# Mutating a nanobody against a FabA/FabZ dehydratase

A tryptophan on a β-strand is the landmark of this binding site, which also takes in neighbouring helices and loops. The target is the FabA/FabZ β-hydroxyacyl-(acyl-carrier-protein) dehydratase from Desulfurivibrio, and the binder is a nanobody. All structures and outcomes here come from comparing predicted interfaces, and none is measured.

Target sequence: MLSLEEGLRQSLRSWRREQQDEEGMWLVGDYCFAPEFPGFAGHFPDLPILPAVVQLAAVRQLAELAVAGKLLTVGCRGAKFRGMVRPQELLTVSLHLVPRGEATGWQAKFKLTKDGGLVAGGKLDLRPLNPVVT

Starting nanobody: QVQLVESGGGLVQAGGSLRLSCAASGSTSGIGSMGWYRQAPGKQREVVATSYGGYWNMYADSVKGRFTISRDNDKNTVDLQMNNLKPEDTADYYCRAEQSLPVGGIAEYWGQGTQVTVSS

Predicted structure:
Amino acid sequence: MLSLEEGLRQSLRSWRREQQDEEGMWLVGDYCFAPEFPGFAGHFPDLPILPAVVQLAAVRQLAELAVAGKLLTVGCRGAKFRGMVRPQELLTVSLHLVPRGEATGWQAKFKLTKDGGLVAGGKLDLRPLNPVVT
Amino acid sequence: QVQLVESGGGLVQAGGSLRLSCAASGSTSGIGSMGWYRQAPGKQREVVATSYGGYWNMYADSVKGRFTISRDNDKNTVDLQMNNLKPEDTADYYCRAEQSLPVGGIAEYWGQGTQVTVSS
């Protein structure tokens, strides 16, 4: 049985770095979730809808691919979830990954769309998941 | 598998400089982050600086302005230029790399470490 993280990776069909502007980097990833994707479990019986927390996990995962390193979500601001995502629908994740000023890490301004319509948007604050060894 | 080998450690007087180097070898495709951690006796290992894909460099507050990380993606090396060294910089310095795997996930690798001693 796939973990949520493994299921997210298998649901990502393609991604790319589009361009780097003066502030940061633009990224796009296209996701398509099979009916058996574990992120639908319990949400909802007979009506699978992609949960908001799983949508945020996809944003973090896409950012991890761009930096090629594990990240921890340390904040979420202005997040709005306006559309439903069902199995086998194409979900496009767009984000602008900007270094945080004096703080270590990045801010990801994200927008999720389906058929050109807004599904979700907001900002995530991300930092490196640094190991602590004593 | 990826192996990391550090070099450049040694004894230096306070105010001096050292340059550490780390080379990655083996199956290096997919290495994105490379950086430096340090551990003084009896303390937890802490991040010093990390280079993310050659796009961003992140530094611990204690070393900002004194240390500079630089990366050569063609040679899979990461260097740490350490200037204005202080006795509190004395530690074992470890290279760390993160690698995106074809099967998914991110693997982590550590070097064996190189000792830096800063005398007053």
């Amino acid at each position: 049985m796939l973990s949520l993280e493994e299921g997210l990776r298998q649901s990502l069909r393609s991604w790319r770095r589009e361009q780097q502007d003066e502030e940061g980097m633009w990224l796009v990833g296209d996701y398509c979730f099979a009916p058996e994707f574990p992120g639908f479990a319990g949400h909802f019986p007979d009506l699978p809808i992609l949960p908001a927390v799983v949508q945020l996990a996809a944003v973090r995962q896409l950012a991890e691919l761009a930096v090629a390193g594990k990240l921890l979500t340390v904040g979420c601001r202005g997040a709005k979830f306006r559309g439903m995502v069902r199995p086998q629908e194409l979900l496009t994740v767009s984000l602008h990954l900007v270094p945080r000023g004096e703080a270590t890490g990045w801010q990801a301004k994200f927008k999720l769309t389906k058929d050109g319509g807004l599904v979700a948007g907001g900002k995530l604050d991300l930092r490196p998941l640094n190991p602590v060894v004593t | 598998q990826v192996q990391l080998v550090e070099s450049g450690g040694g004894l230096v007087q306070a105010g001096g400089s050292l340059r550490l180097s780390c080379a990655a070898s083996g199956s290096t495709s997919g290495i994105g982050s490379m950086g430096w951690y340090r551990q003084a006796p009896g303390k937890q290992r802490e991040v010093v600086a990390t280079s993310y894909g050659g796009y961003w460099n992140m530094y611990a507050d204690s070393v900002k302005g004194r240390f500079t990380i630089s990366r050569d993606n063609d040679k899979n090396t990461v260097d740490l230029q350490m200037n204005n060294l202080k006795p509190e910089d004395t530690a074992d310095y470890y290279c760390r790399a993160e690698q995106s795997l074809p099967v998914g996930g991110i693997a982590e690798y550590w070097g064996q470490g190189t000792q830096v001693t800063v005398s007053s």

Numbering runs sequentially along each chain, without an antibody scheme. At the start, the binder's CDR2 covers that tryptophan, W106, along with target M25, V67 and P99. CDR1 meets target A68, CDR3 lies against G69 and K70, and the framework reaches N130 and P131. Each design mutates the template, meaning the best nanobody so far, and is compared with it.

## 1. Y55P, E98Y, G104Y

This design underperforms in silico by a wide margin. Beforehand, Y55 in CDR2 rests on target M25, while in CDR3, E98 hydrogen-bonds to the backbone of target K70 and G104 grazes R9. The mutant cannot be placed reliably, so no single mutation can be blamed. The template stays.

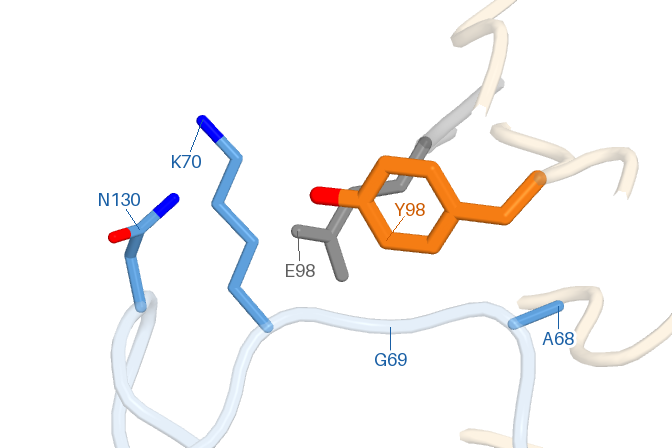
E98Y near target A68, G69, K70 and N130, with the old side chain gray, the new one orange and target residues blue. In every panel, a dashed line is a polar contact in that particular model; the text follows the consensus of the predictions, so the two can differ.

## 2. E98Y, G104Y, G105R

The predicted effect of these CDR3 mutations is positive, and all three enter the template. Y98 gives up the glutamate's hydrogen bond and lies against target G69 and K70. Y104 reaches target R9, L12, W15 and L65, a largely hydrophobic patch that suits an aromatic ring. R105 makes fuller contact with R9 than glycine does.

The added packing plausibly outweighs the loss of framework hydrogen bonds to target N130 and E102, though the credit belongs to the set.

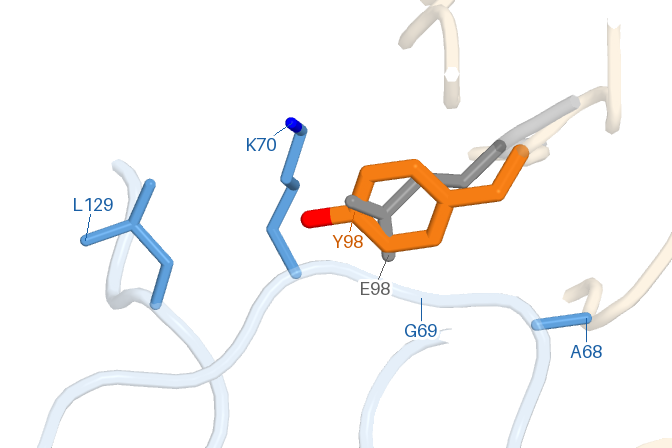
E98Y beside target A68, G69, K70 and L129.

## 3. Y52L, Y55K, Y98Q

Replacing these tyrosines has a strongly negative predicted effect. In the template, Y52 in CDR2 covers target V67 and W106, Y55 meets R17 and M25, and Y98 meets G69 and K70. No trustworthy pose emerges. Losing so much ring surface at once may be the cause.

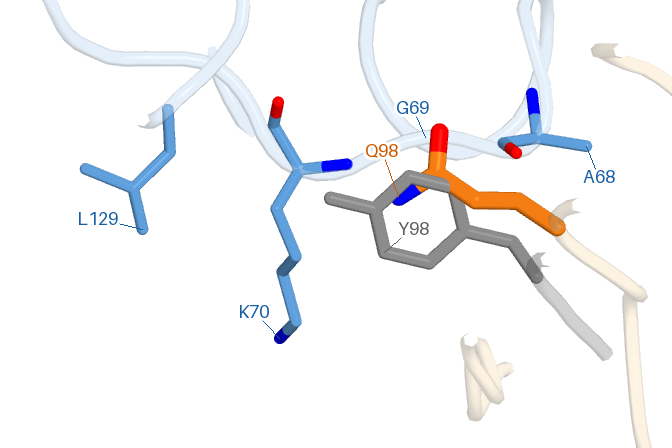
Y98Q with target A68, G69, K70 and L129.

## 4. Y55F, I106A

The pair badly underperforms in silico. Phenylalanine removes only the hydroxyl of Y55, whereas alanine removes most of CDR3's I106, which sits against target E64, G69 and K70. The latter is the larger chemical change, but the mutant's placement is uncertain and the two effects cannot be separated.

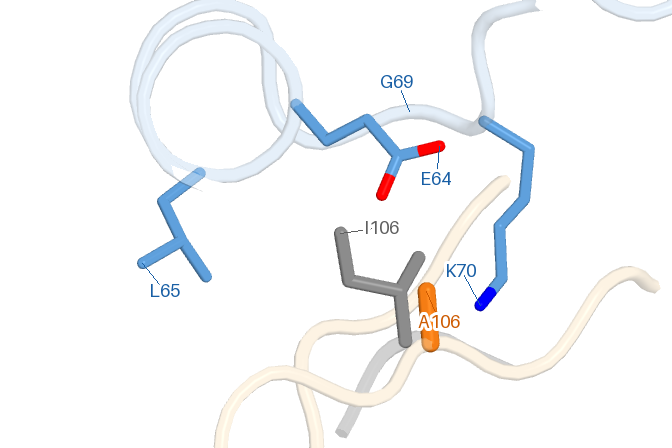
I106A overlaid on the template's pose, near target E64, L65, G69 and K70.

## 5. W56G

Alone, this CDR2 mutation has a large negative predicted effect. The binder's W56 lies against target M25 and P99, nonpolar partners well suited to a broad indole ring. With glycine there is no dependable pose, which suggests that the ring anchors the loop. Glycine's flexibility may add to the cost.

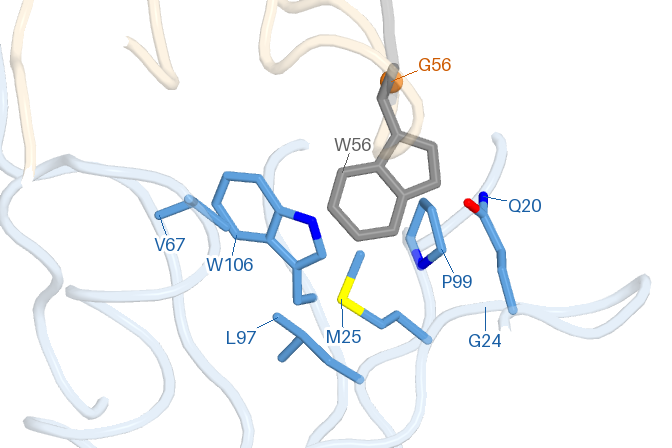
W56G among target Q20, G24, M25, V67, P99 and W106.

## 6. Y52M, Y55G

This design heavily underperforms the template in silico. A flexible methionine replaces the ring over target V67 and W106, and glycine removes the side chain facing R17 and M25. The complex is too uncertain to read, and either change could be responsible.

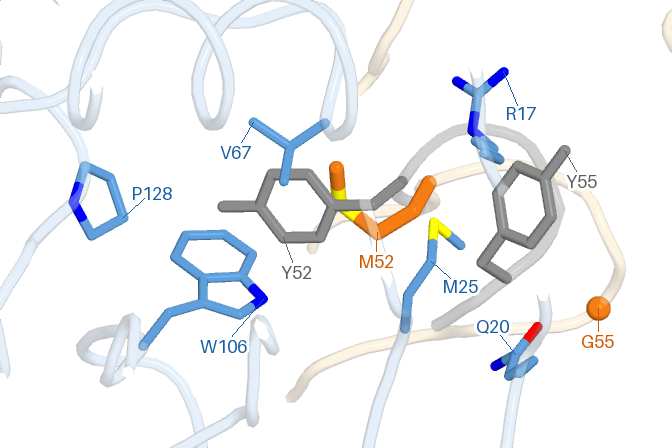
Y52M and Y55G overlaid on the template's pose, with target R17, M25, V67 and W106.

## 7. Y55G, Y98K, Y104G

The predicted effect is sharply negative. Binder position 104 loses the ring that covers target L12, W15 and L65, position 55 loses its side chain, and position 98 brings a positive charge toward target K70. Lost packing and repulsion are both plausible, but there is no reliable structure to decide between them.

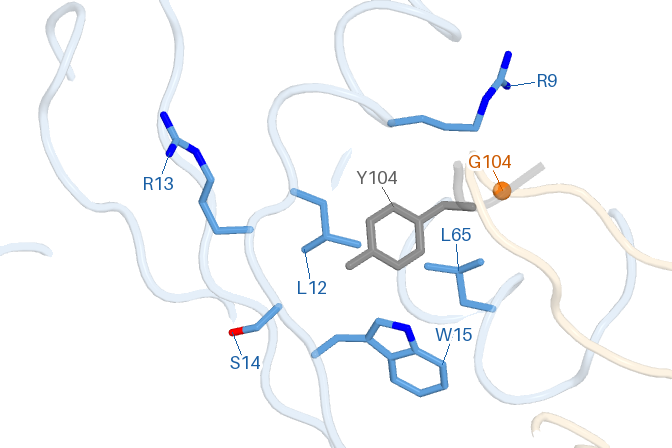
Y104G facing target R9, L12, W15 and L65.

## 8. S33Y, Y55L, Y98S

Together these underperform in silico by a long way. In the template, S33 of CDR1 hydrogen-bonds to the backbone of target A68, a close approach that may leave no room for tyrosine. Binder positions 55 and 98 also lose their rings, and the mutant finds no convincing placement.

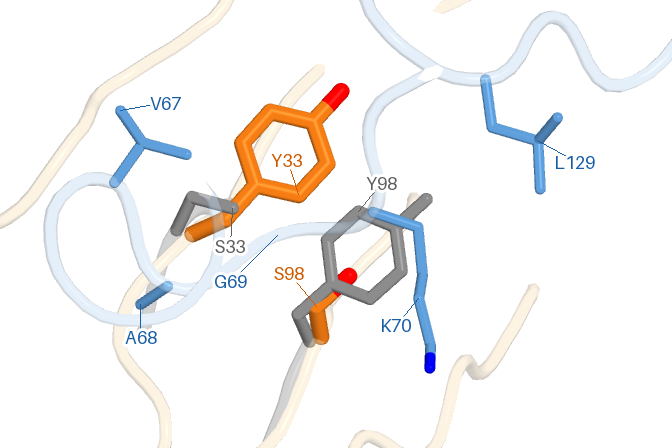
Y98S and S33Y overlaid on the template's pose, near target V67, A68, G69 and K70.

## 9. W56L, M58D, S100V

Here the predicted effect is negative and large. Leucine shrinks the binder's contact residue for target M25 and P99, and aspartate puts a charge where CDR2's M58 meets P99 and W106. S100 in CDR3 only brushes target A68. A poorer match to the hydrophobic surface is a reasonable guess, though no credible pose confirms it.

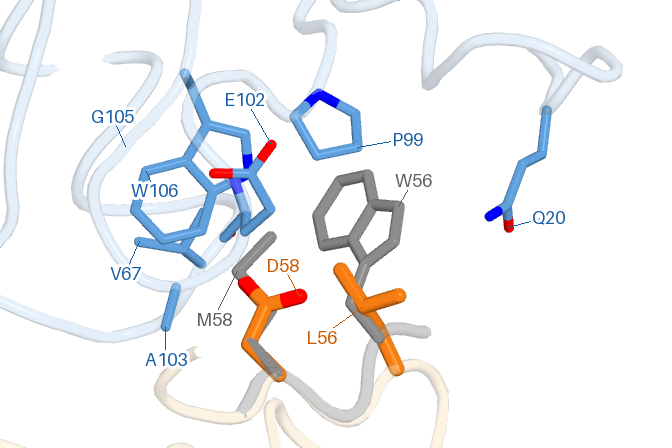
W56L and M58D overlaid on the template's pose, around target V67, P99 and W106.

## 10. Y52M, Y98M

The double methionine design greatly underperforms in silico. The tyrosines it replaces rest on target V67 and W106 and on G69 and K70, and without them the pose is unresolved. Methionine is hydrophobic too, so at least one position may depend on tyrosine's shape or hydroxyl.

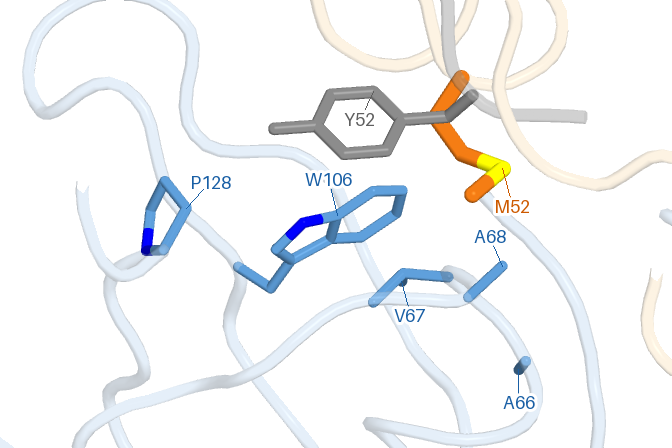
Y52M near target V67, A68, W106 and P128.

## 11. V103Q

This CDR3 mutation outperforms the template in silico and is kept. Valine and glutamine both only skim target R9, so the contacts do not explain the gain. A polar side chain may simply suit the rim of the interface.

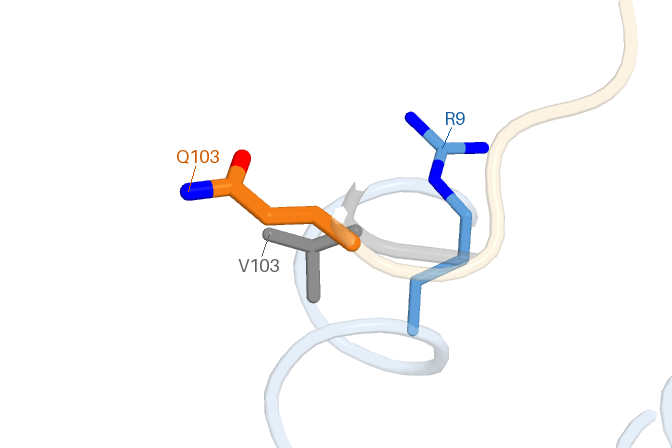
V103Q next to target R9.

## 12. G32R

The predicted effect of G32R is strongly negative. This CDR1 glycine makes only glancing contact with target A68, and the arginine mutant cannot be positioned with confidence. The loop may need glycine's small size or its unusual backbone freedom.

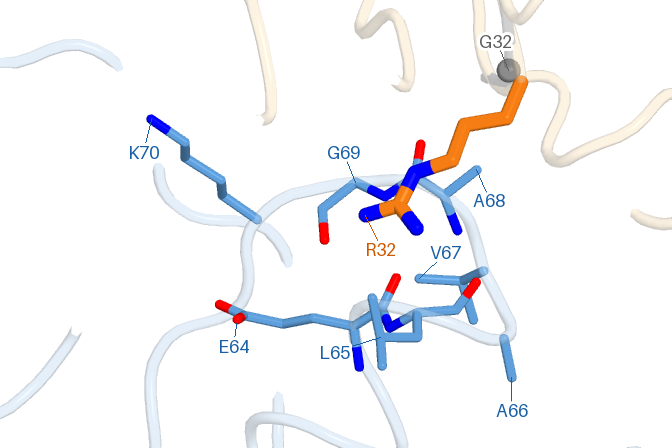
G32R overlaid on the template's pose, near target V67, A68 and G69.

## 13. S33N

S33N underperforms in silico by a large margin. Asparagine hydrogen-bonds to the backbone of target V67 and A68, but the backbone-to-backbone bond with A68 disappears, as does a bond from binder Y55 to target R17. The larger residue probably disturbs a snug fit, and its new contacts do not compensate.

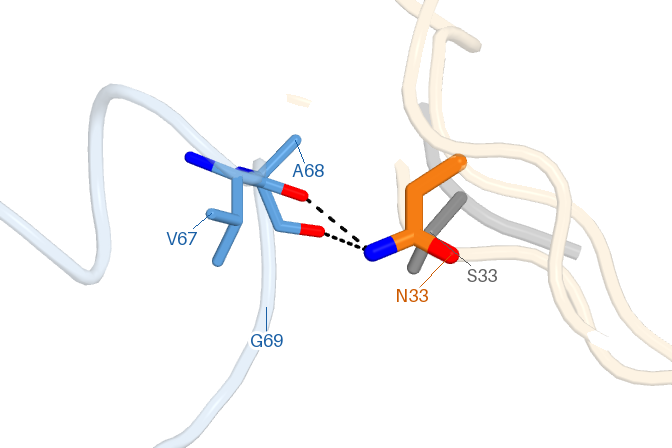
S33N against target V67, A68 and G69.

## 14. G32P

Proline here has a large negative predicted effect. The glycine's light touch on target A68 gives way to an uncertain pose. Both arginine and proline restrict the backbone and add bulk, so this again points to a need for glycine in the loop.

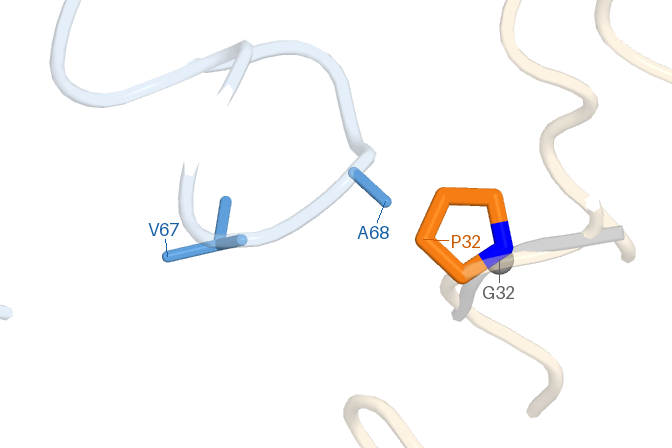
G32P overlaid on the template's pose, beside target V67 and A68.

## 15. Y55P

On its own, Y55P outperforms in silico and joins the template. The tyrosine's contacts with target R17 and M25 vanish, and proline just grazes E22. Meanwhile, binder W56 gains contact with target Q20, and binder I106 with L65. Proline may shape CDR2 so that the nanobody seats better.

The same mutation appears in design 1, which has different CDR3 residues at 103 and 105. A poor combination therefore does not rule out each of its parts.

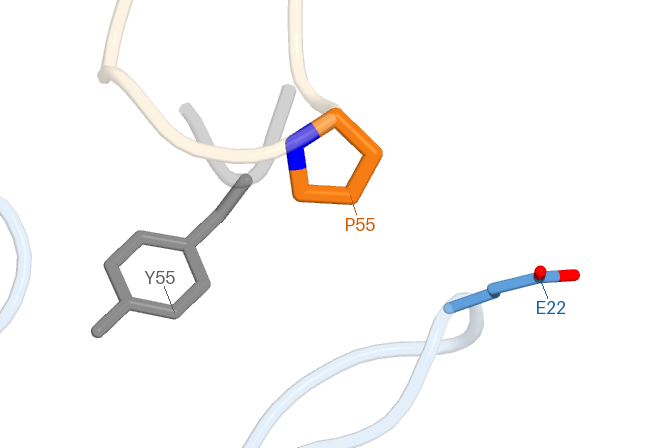
Y55P near target E22, with the old binder overlaid on the new pose.

## 16. Y59V, R105K

The predicted effect is positive, and both mutations are carried forward. Position 59, in CDR2, stays marginal near target T104, and the binder's K105 touches R9 as arginine does. Elsewhere, binder Y52 gains a hydrogen bond to the backbone of target T104, V47 meets P128 and D61 meets E102, while binder K64 loses its bond to G101. A small shift in seating may explain the gain, which cannot be assigned to either mutation.

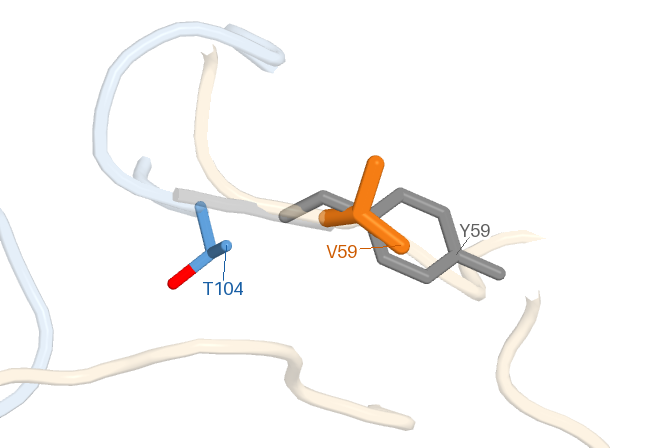
Y59V beside target T104.

## The final nanobody

Design 16 is the best overall. It carries Y55P, Y59V, E98Y, V103Q, G104Y and G105K, has a confidently predicted interface, and far outperforms the start in silico.

Final sequence: QVQLVESGGGLVQAGGSLRLSCAASGSTSGIGSMGWYRQAPGKQREVVATSYGGPWNMVADSVKGRFTISRDNDKNTVDLQMNNLKPEDTADYYCRAYQSLPQYKIAEYWGQGTQVTVSS

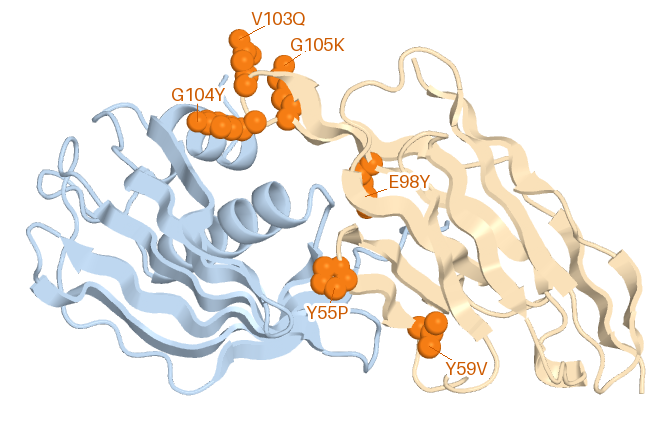
The final complex, with the target pale blue, the binder pale orange and side chains that differ from the start as orange spheres.

## What this target wants

The predictions favor large aromatic or hydrophobic CDR2 side chains over target M25, V67, P99 and W106. The evidence is most direct for binder W56, since Y52 and M58 change only in combinations. Proline is favored at 55 in the later template.

In CDR3, the favored set is Y98 and I106 against target G69 and K70, Y104 over L12, W15 and L65, and lysine or arginine at 105, all supported by combined mutations. Glutamine is preferred to valine at the peripheral position 103.

Near target A68, the predictions favor keeping the binder's G32 and S33, along with the backbone hydrogen bond. They argue against enlarging these CDR1 residues, removing the W56 ring, or stripping several interface aromatics at once.